# Side-chain replacements in a minibinder against a protein-tyrosine-phosphatase

Target, a protein-tyrosine-phosphatase from Hyphomicrobiales: MTEPKIVAFVCLHGSAKSLIAAEYFSRLAQARGLELSGTTSGPEPDAEVPSNVIEGLLGRGIDARHRVPERVSAPALARAGHIVSFGCDLDGFVGANRAIERWDDCPAVSDDFDIAWTFITGRVGQLFDRLTAEV

Starting binder, 82 residues: RIRRRTRRRIRIRLARIIRKGMMRNVRIITIISKMLKRIKKRQKKKGKKNKKDEKIIKILKRLKRIARQKIKILDELLEYLR

Computed backbone of the complex, before any changes:
Amino acid sequence: MTEPKIVAFVCLHGSAKSLIAAEYFSRLAQARGLELSGTTSGPEPDAEVPSNVIEGLLGRGIDARHRVPERVSAPALARAGHIVSFGCDLDGFVGANRAIERWDDCPAVSDDFDIAWTFITGRVGQLFDRLTAEV
Amino acid sequence: RIRRRTRRRIRIRLARIIRKGMMRNVRIITIISKMLKRIKKRQKKKGKKNKKDEKIIKILKRLKRIARQKIKILDELLEYLR
Repeated sequence: MTEPKIVAFVCLHGSAKSLIAAEYFSRLAQARGLELSGTTSGPEPDAEVPSNVIEGLLGRGIDARHRVPERVSAPALARAGHIVSFGCDLDGFVGANRAIERWDDCPAVSDDFDIAWTFITGRVGQLFDRLTAEV
Repeated sequence: RIRRRTRRRIRIRLARIIRKGMMRNVRIITIISKMLKRIKKRQKKKGKKNKKDEKIIKILKRLKRIARQKIKILDELLEYLR
């Protein structure tokens, strides 16, 4: 099992689901001293991170107030060792044979931040365990 | 040294099981939330509330609170194992 340096998390707006995932993934990597990081982007990025996401992350010890949602790019995805999609269409940004892990069943962050957090951090934790291959 | 690696492997496996339990309760909450939205949408369309719907709402809200508490307890256990 390969340990990629970058895991790209992508959702439609690049400002909620993918941001939470990337911040938590990076926190896990940092805690272990690993050269792994999560990135956030979206094909239709918001102008700014929604306040409920900023507040929810801050309550979990993550400061996202300086983050600006980024547009997905094909070069950035090509450099990623692993790609996770929260249900957005990535046609035109990845090759036809590129494997994408899909978490289409993620609850909406706007509906319930705590439940979305639990879902996302659970999936990220499982992914992190797989990518680091520590059993 | 060998015992330390084996204990870490056991903790990782236990954490995986706990996370699956947490995810199960997340799915339960998601289903309940959709049911609550459907009932409230029906009440708006008819312009009134009825006793059966209000009783179902109370039960669903109670089940949602229980699932949230299970998530909280499982999360506490997960943090203890780290």

The site was a largely helical surface of the target. The binder's first helix lay along target I115, T118, F119, R123, G125 and D129, its second helix reached D112 and I115, and its C-terminal residue met Y24. All structures and binding outcomes were computed predictions, not measurements. Each mutant was compared with its parent, the best design up to that point.

## R to Q at position 68

Binder R68, in the second helix, formed a salt bridge with target D112 and packed against I115. All told, the mutant was predicted to bind more weakly. It had no reliable pose, and the inability of neutral glutamine to form the salt bridge was a likely cause.

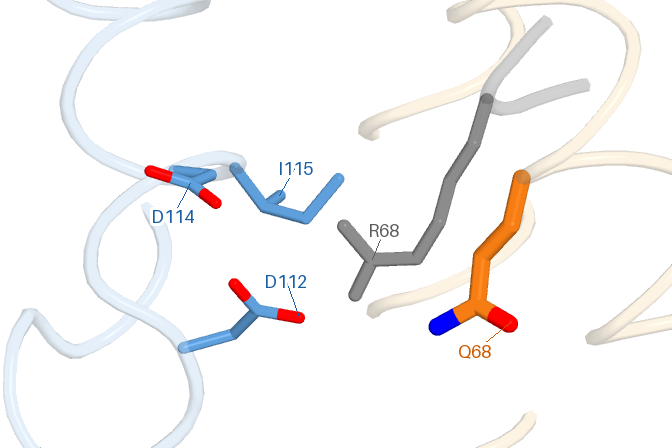
R to Q at binder position 68 near target D112, D114 and I115, with the old side chain gray, the new one orange and target residues blue. In every panel, a dashed line is a polar contact in that particular model; the description keeps to bonds found in a majority of the models.

## R to Q at position 8

Binder R8, early in the first helix, had no persistent contact with the target. The mutant was probably indistinguishable from the parent in predicted binding. Q8 also stayed clear of the interface, and the parent was retained.

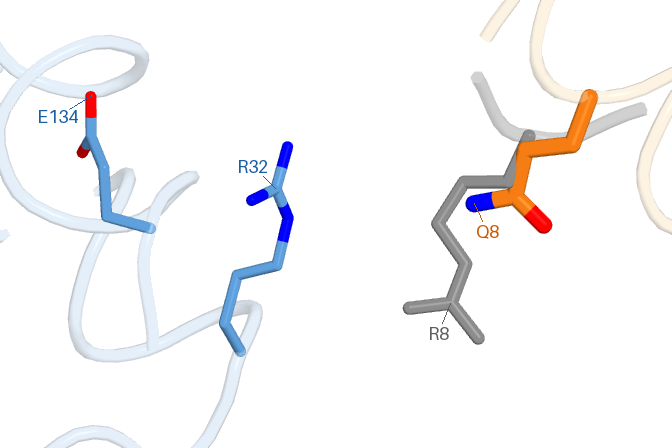
R to Q at binder position 8, with target R32 and E134.

## R to K at position 68

This replacement substituted another basic residue for the arginine touching target D112 and I115. The model expected binding to hold, and the parent stood. K68 preserved both contacts, suggesting that a positive charge on a long aliphatic stem mattered more than arginine's guanidinium group.

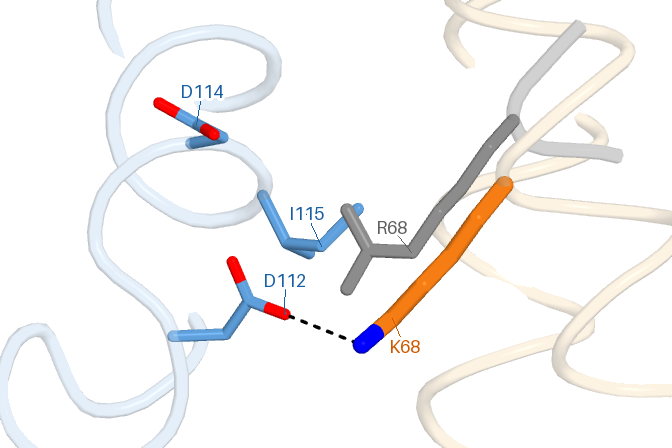
R to K at binder position 68, with target D112, D114 and I115.

## R to Q at position 9, K to R at 20, R to M at 68

Binder R9 and K20 only grazed target V135 and Q126, respectively, while R68 paired with D112. The replacements likely made a looser binder, according to the model. No dependable pose emerged. Methionine offered length without charge, a plausible shortcoming, although its effect was not isolated.

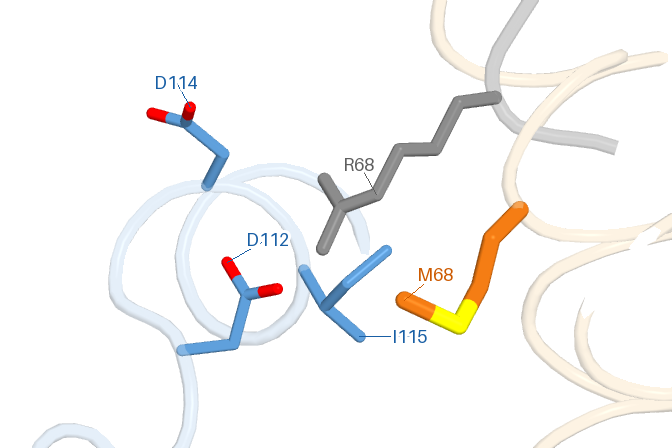
R to M at binder position 68, with target D112, D114 and I115.

## R to S at position 9, R to Q at 19, M to F at 22, T to V at 30

Binder R19 lay against target G125 and paired with D129, and M22 packed against T118. R9 brushed V135, and T30 brushed P107 and I115. With these replacements introduced, looser binding was predicted. The pose was uncertain; the lost charge at 19 or a rigid ring at 22 may have contributed.

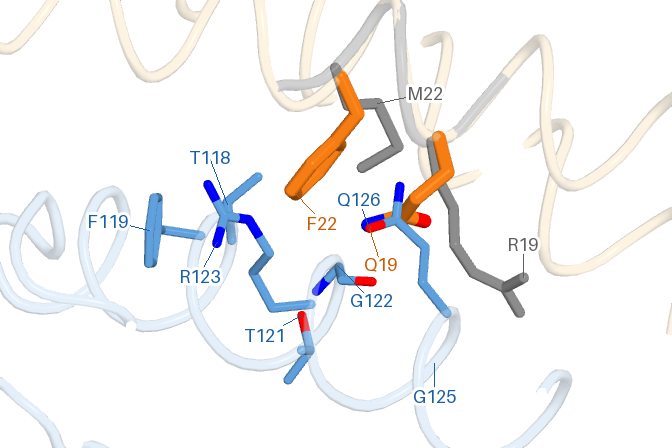
R to Q at binder position 19 and M to F at 22, superimposed on the parent's pose, with target T118, F119 and T121 to R123, G125 and Q126.

## R to Q at position 9, I to V at 12, I to A at 29, R to Q at 68

Binder I29 and R68 both packed against target I115, with R68 also bridging to D112. R9 and I12 lightly touched V135 and D129, respectively. Overall, the mutant was computed to bind more weakly and could not be placed reliably. Q68 alone had already been unfavorable, so the cost of shortening I29 remained unknown.

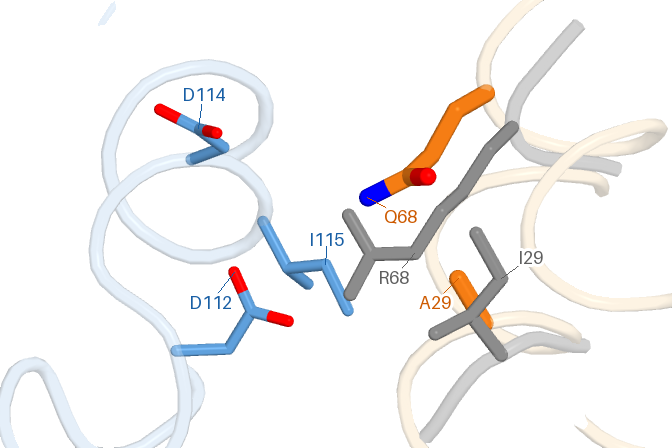
R to Q at binder position 68 and I to A at 29, with target D112, D114 and I115.

## R to N at position 9, K to M at 37, R to H at 68

Besides R68, the partner of target D112, this mutant changed two peripheral binder residues: R9 near V135 and K37 near D111. Predicted binding was probably looser than the parent's, with no well-defined pose. Histidine, shorter and mostly neutral, was presumably a poor partner for the aspartate.

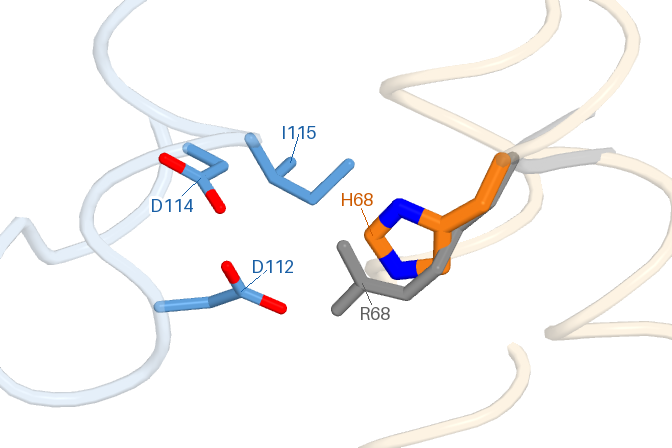
R to H at binder position 68, superimposed on the parent's pose, with target D112, D114 and I115.

## R to W at position 9, K to N at 37, I to S at 71

Binder I71 skimmed target I115 and T118, while R9 and K37 skimmed V135 and D111, respectively. The model expected binding to fall and gave no reliable pose. Such light contacts did not explain the result, though serine may have weakened packing between the binder's helices.

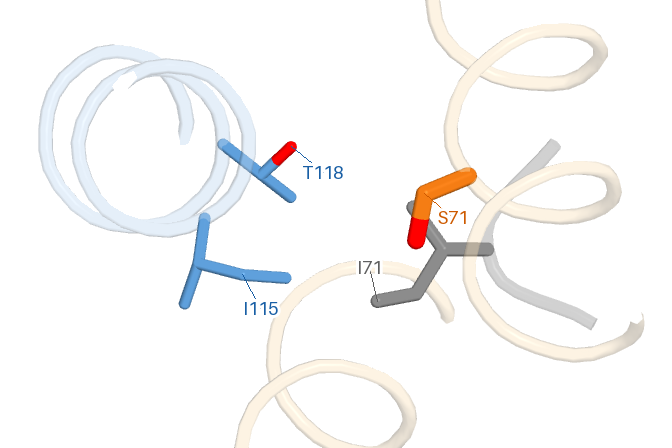
I to S at binder position 71, with target I115 and T118.

## M to L at position 23

Binder M23, in the first helix, packed against target F119 and R123. The replacement likely made a far tighter binder in the model, and the mutant became the parent. L23 kept both contacts and added G122. Glycine leaves the helix surface exposed, and branched leucine probably covered it more snugly than flexible methionine.

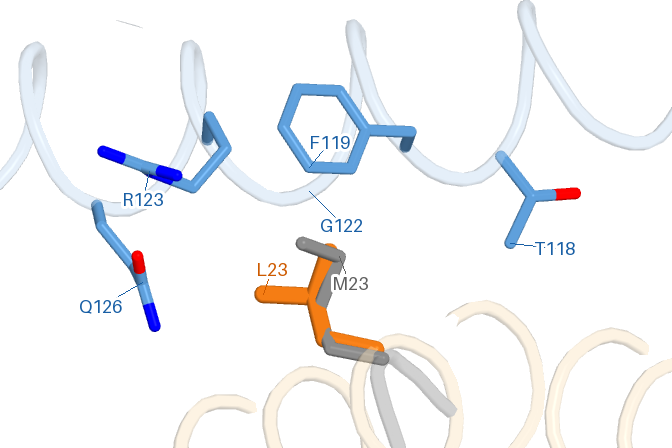
M to L at binder position 23, with target T118, F119, G122, R123 and Q126.

## I to V at position 29, K to R at 40, D to E at 75, R to Q at 82

Binder I29 packed against target I115, and R82 now only grazed Y24. K40 and D75 had no lasting target contacts. Introducing the replacements gave much tighter predicted binding, and all four were carried forward.

E75 packed against target T118 and hydrogen-bonded to it, plausibly because glutamate reaches farther than aspartate. V29 still met I115, R40 remained uninvolved, and Q82 brushed Y24 and L28. Binder R19 lost its salt bridge with target D129 and gained a hydrogen bond to Y24. No single replacement could be credited.

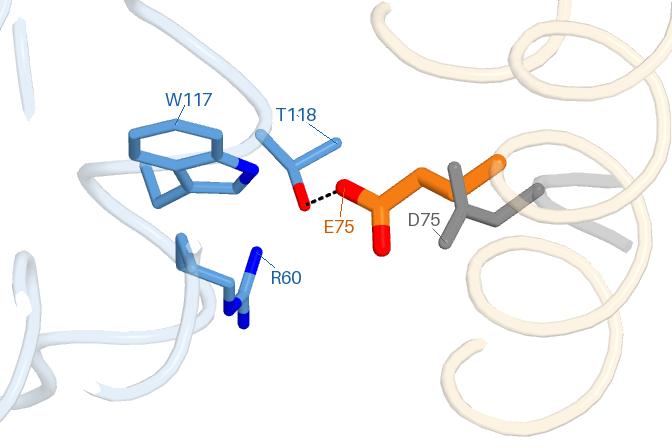
D to E at binder position 75, with target R60, W117 and T118.

## R to Q at position 8, in the updated parent

Binder R8 still lacked a steady target contact. All told, the mutant was predicted to bind no differently. Q8 likewise engaged nothing, and the parent was kept.

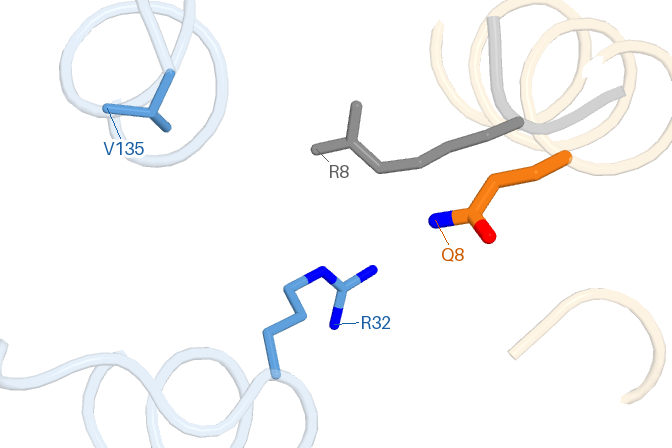
R to Q at binder position 8, with target R32 and V135.

## A to R at position 15

Binder A15, in the first helix, made no regular contact with the target. Predicted binding was probably on a par with the parent's, which remained in place. R15 came close to the like-charged target R32 without an evident penalty, perhaps because both flexible side chains stayed solvated.

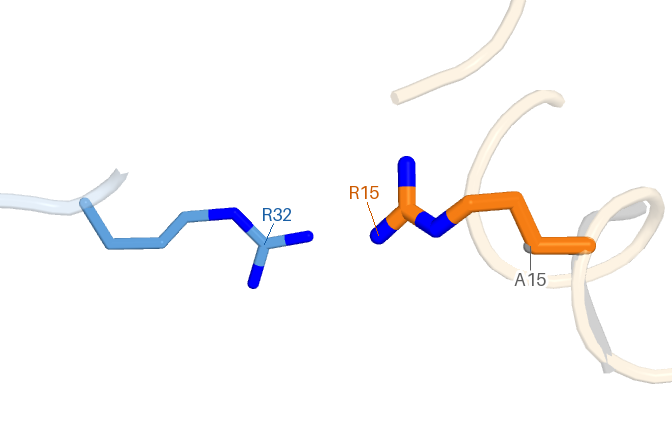
A to R at binder position 15, with target R32.

## V to T at position 26, T to D at 30, R to Y at 68, E to R at 75

Binder V26 packed against target T118 and F119, T30 grazed P107, R68 engaged D112 and I115, and E75 hydrogen-bonded to T118. The model expected binding to fall sharply and found no convincing pose. Added polarity beside F119, the missing charge at 68 and the charge reversal at 75 were all possible causes.

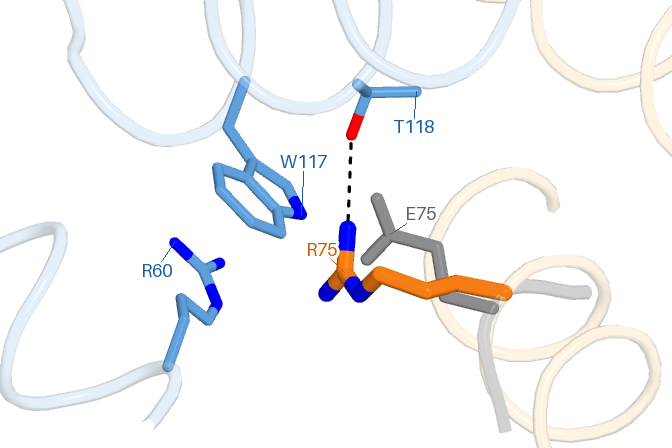
E to R at binder position 75, with target R60, W117 and T118.

## R to Q at position 8, I to R at 12, R to L at 19

Binder R8 and I12 had no steady target contacts. R19 lay against target G122 and G125 and hydrogen-bonded to Y24 and the T121 backbone. The replacements likely made a tighter binder, by prediction, and this mutant became the parent.

R12 formed a salt bridge with target D129, hydrogen-bonded to its backbone and packed against A133. L19 covered G122, G125 and Q126. Binder R16 now also paired with target D129, and binder Q82 hydrogen-bonded to target Y24. Q8 remained free and had been neutral alone, so the gain probably came from positions 12 and 19, which together put charge beside the aspartate and a nonpolar group over the glycines.

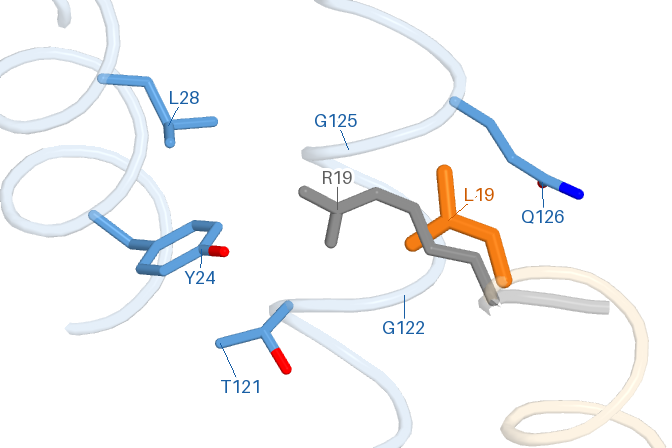
R to L at binder position 19, with target Y24, L28, T121, G122, G125 and Q126.

## R to H at position 12, R to M at 16, E to P at 75

Binder R12 and R16 both paired with target D129, and E75 hydrogen-bonded to T118. With these replacements, far looser binding was predicted, and the pose was unresolved. Both cationic partners of D129 were gone, and proline may also have distorted the second helix.

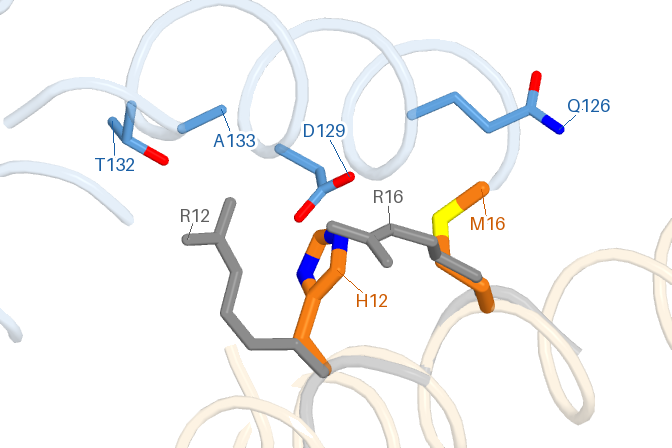
R to H at binder position 12 and R to M at 16, superimposed on the parent's pose, with target Q126, D129, T132 and A133.

## V to R at position 29, T to L at 30, Q to F at 82

Binder V29 packed against target I115, T30 brushed P107 and I115, and Q82 hydrogen-bonded to Y24. On balance, the mutant was computed to bind much more weakly.

R29 still met target I115, and L30 packed against P107 and I115. F82 lay against L28, R32, G125 and D129, with its backbone hydrogen-bonded to R32. However, binder R68 left target D112 and I115 for a salt bridge with D114. Crowding around I115 may have displaced it, and the added contacts evidently did not compensate.

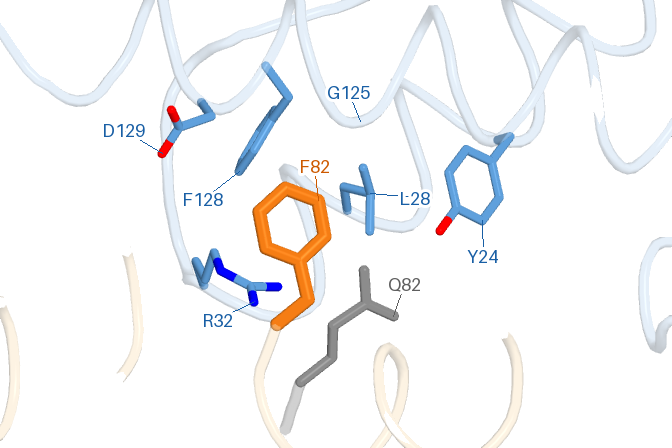
Q to F at binder position 82, with target Y24, L28, R32, G125, F128 and D129.

## K to H at position 20, T to N at 30, I to V at 71, E to K at 75

Binder I71 packed against target T118, and E75 hydrogen-bonded to it. K20 lightly touched Q126, and T30 lightly touched P107 and I115. Predicted binding was probably far looser than the parent's, with no trustworthy pose. Altering two partners of T118 was a plausible cause, though neither was tested alone.

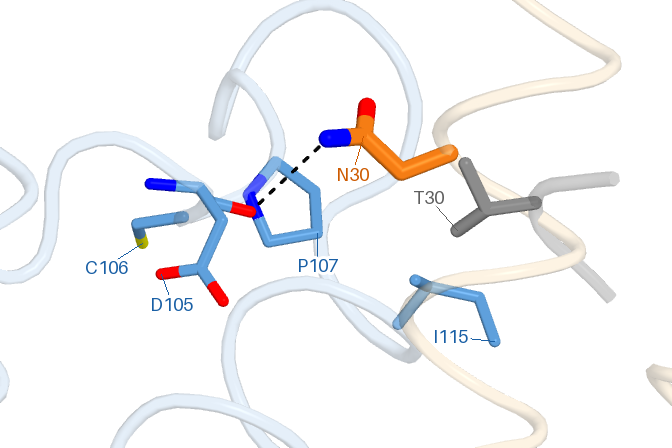
T to N at binder position 30, with target D105, C106, P107 and I115.

## The final design and the target's preferences

The best design was the mutant that introduced Q8, R12 and L19, on top of L23, V29, R40, E75 and Q82. It was predicted to bind far more strongly than the starting design, with a confidently modelled interface.

Final binder: RIRRRTRQRIRRRLARIILKGMLRNVRIVTIISKMLKRIRKRQKKKGKKNKKDEKIIKILKRLKRIARQKIKILEELLEYLQ

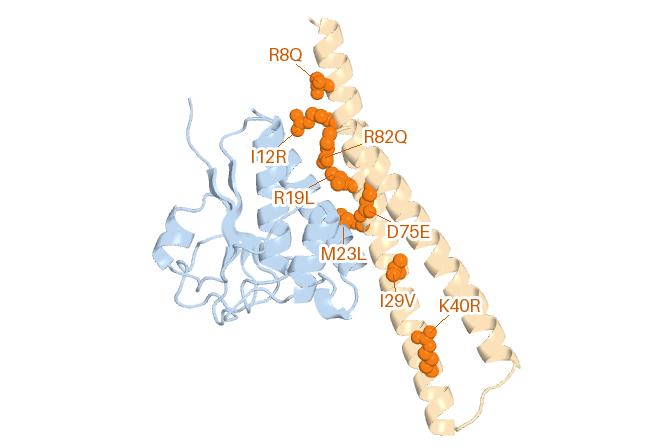
The final complex, with the target pale blue, the binder pale orange and side chains that differ from the start as orange spheres.

The predictions favored a nonpolar center flanked by positive charges. Binder L19 and L23 covered the glycine-bearing stretch from target F119 to Q126, while M22, V26, V29 and I71 packed against the I115, T118 and F119 patch. Leucine at 23 was the only improvement isolated to one replacement. At one end, binder R12 and R16 paired with target D129; at the other, arginine or lysine at 68 suited D112. Binder E75 and Q82 supplied hydrogen bonds to target T118 and Y24, while positions 8 and 15 tolerated the replacements tried.

The predictions argued most directly against losing the charge at binder position 68. Evidence from combined replacements also disfavored removing the arginines at 12 and 16, placing basic residues or proline at 75, shrinking I71, making position 26 polar, and enlarging positions 29 and 30 beside target I115.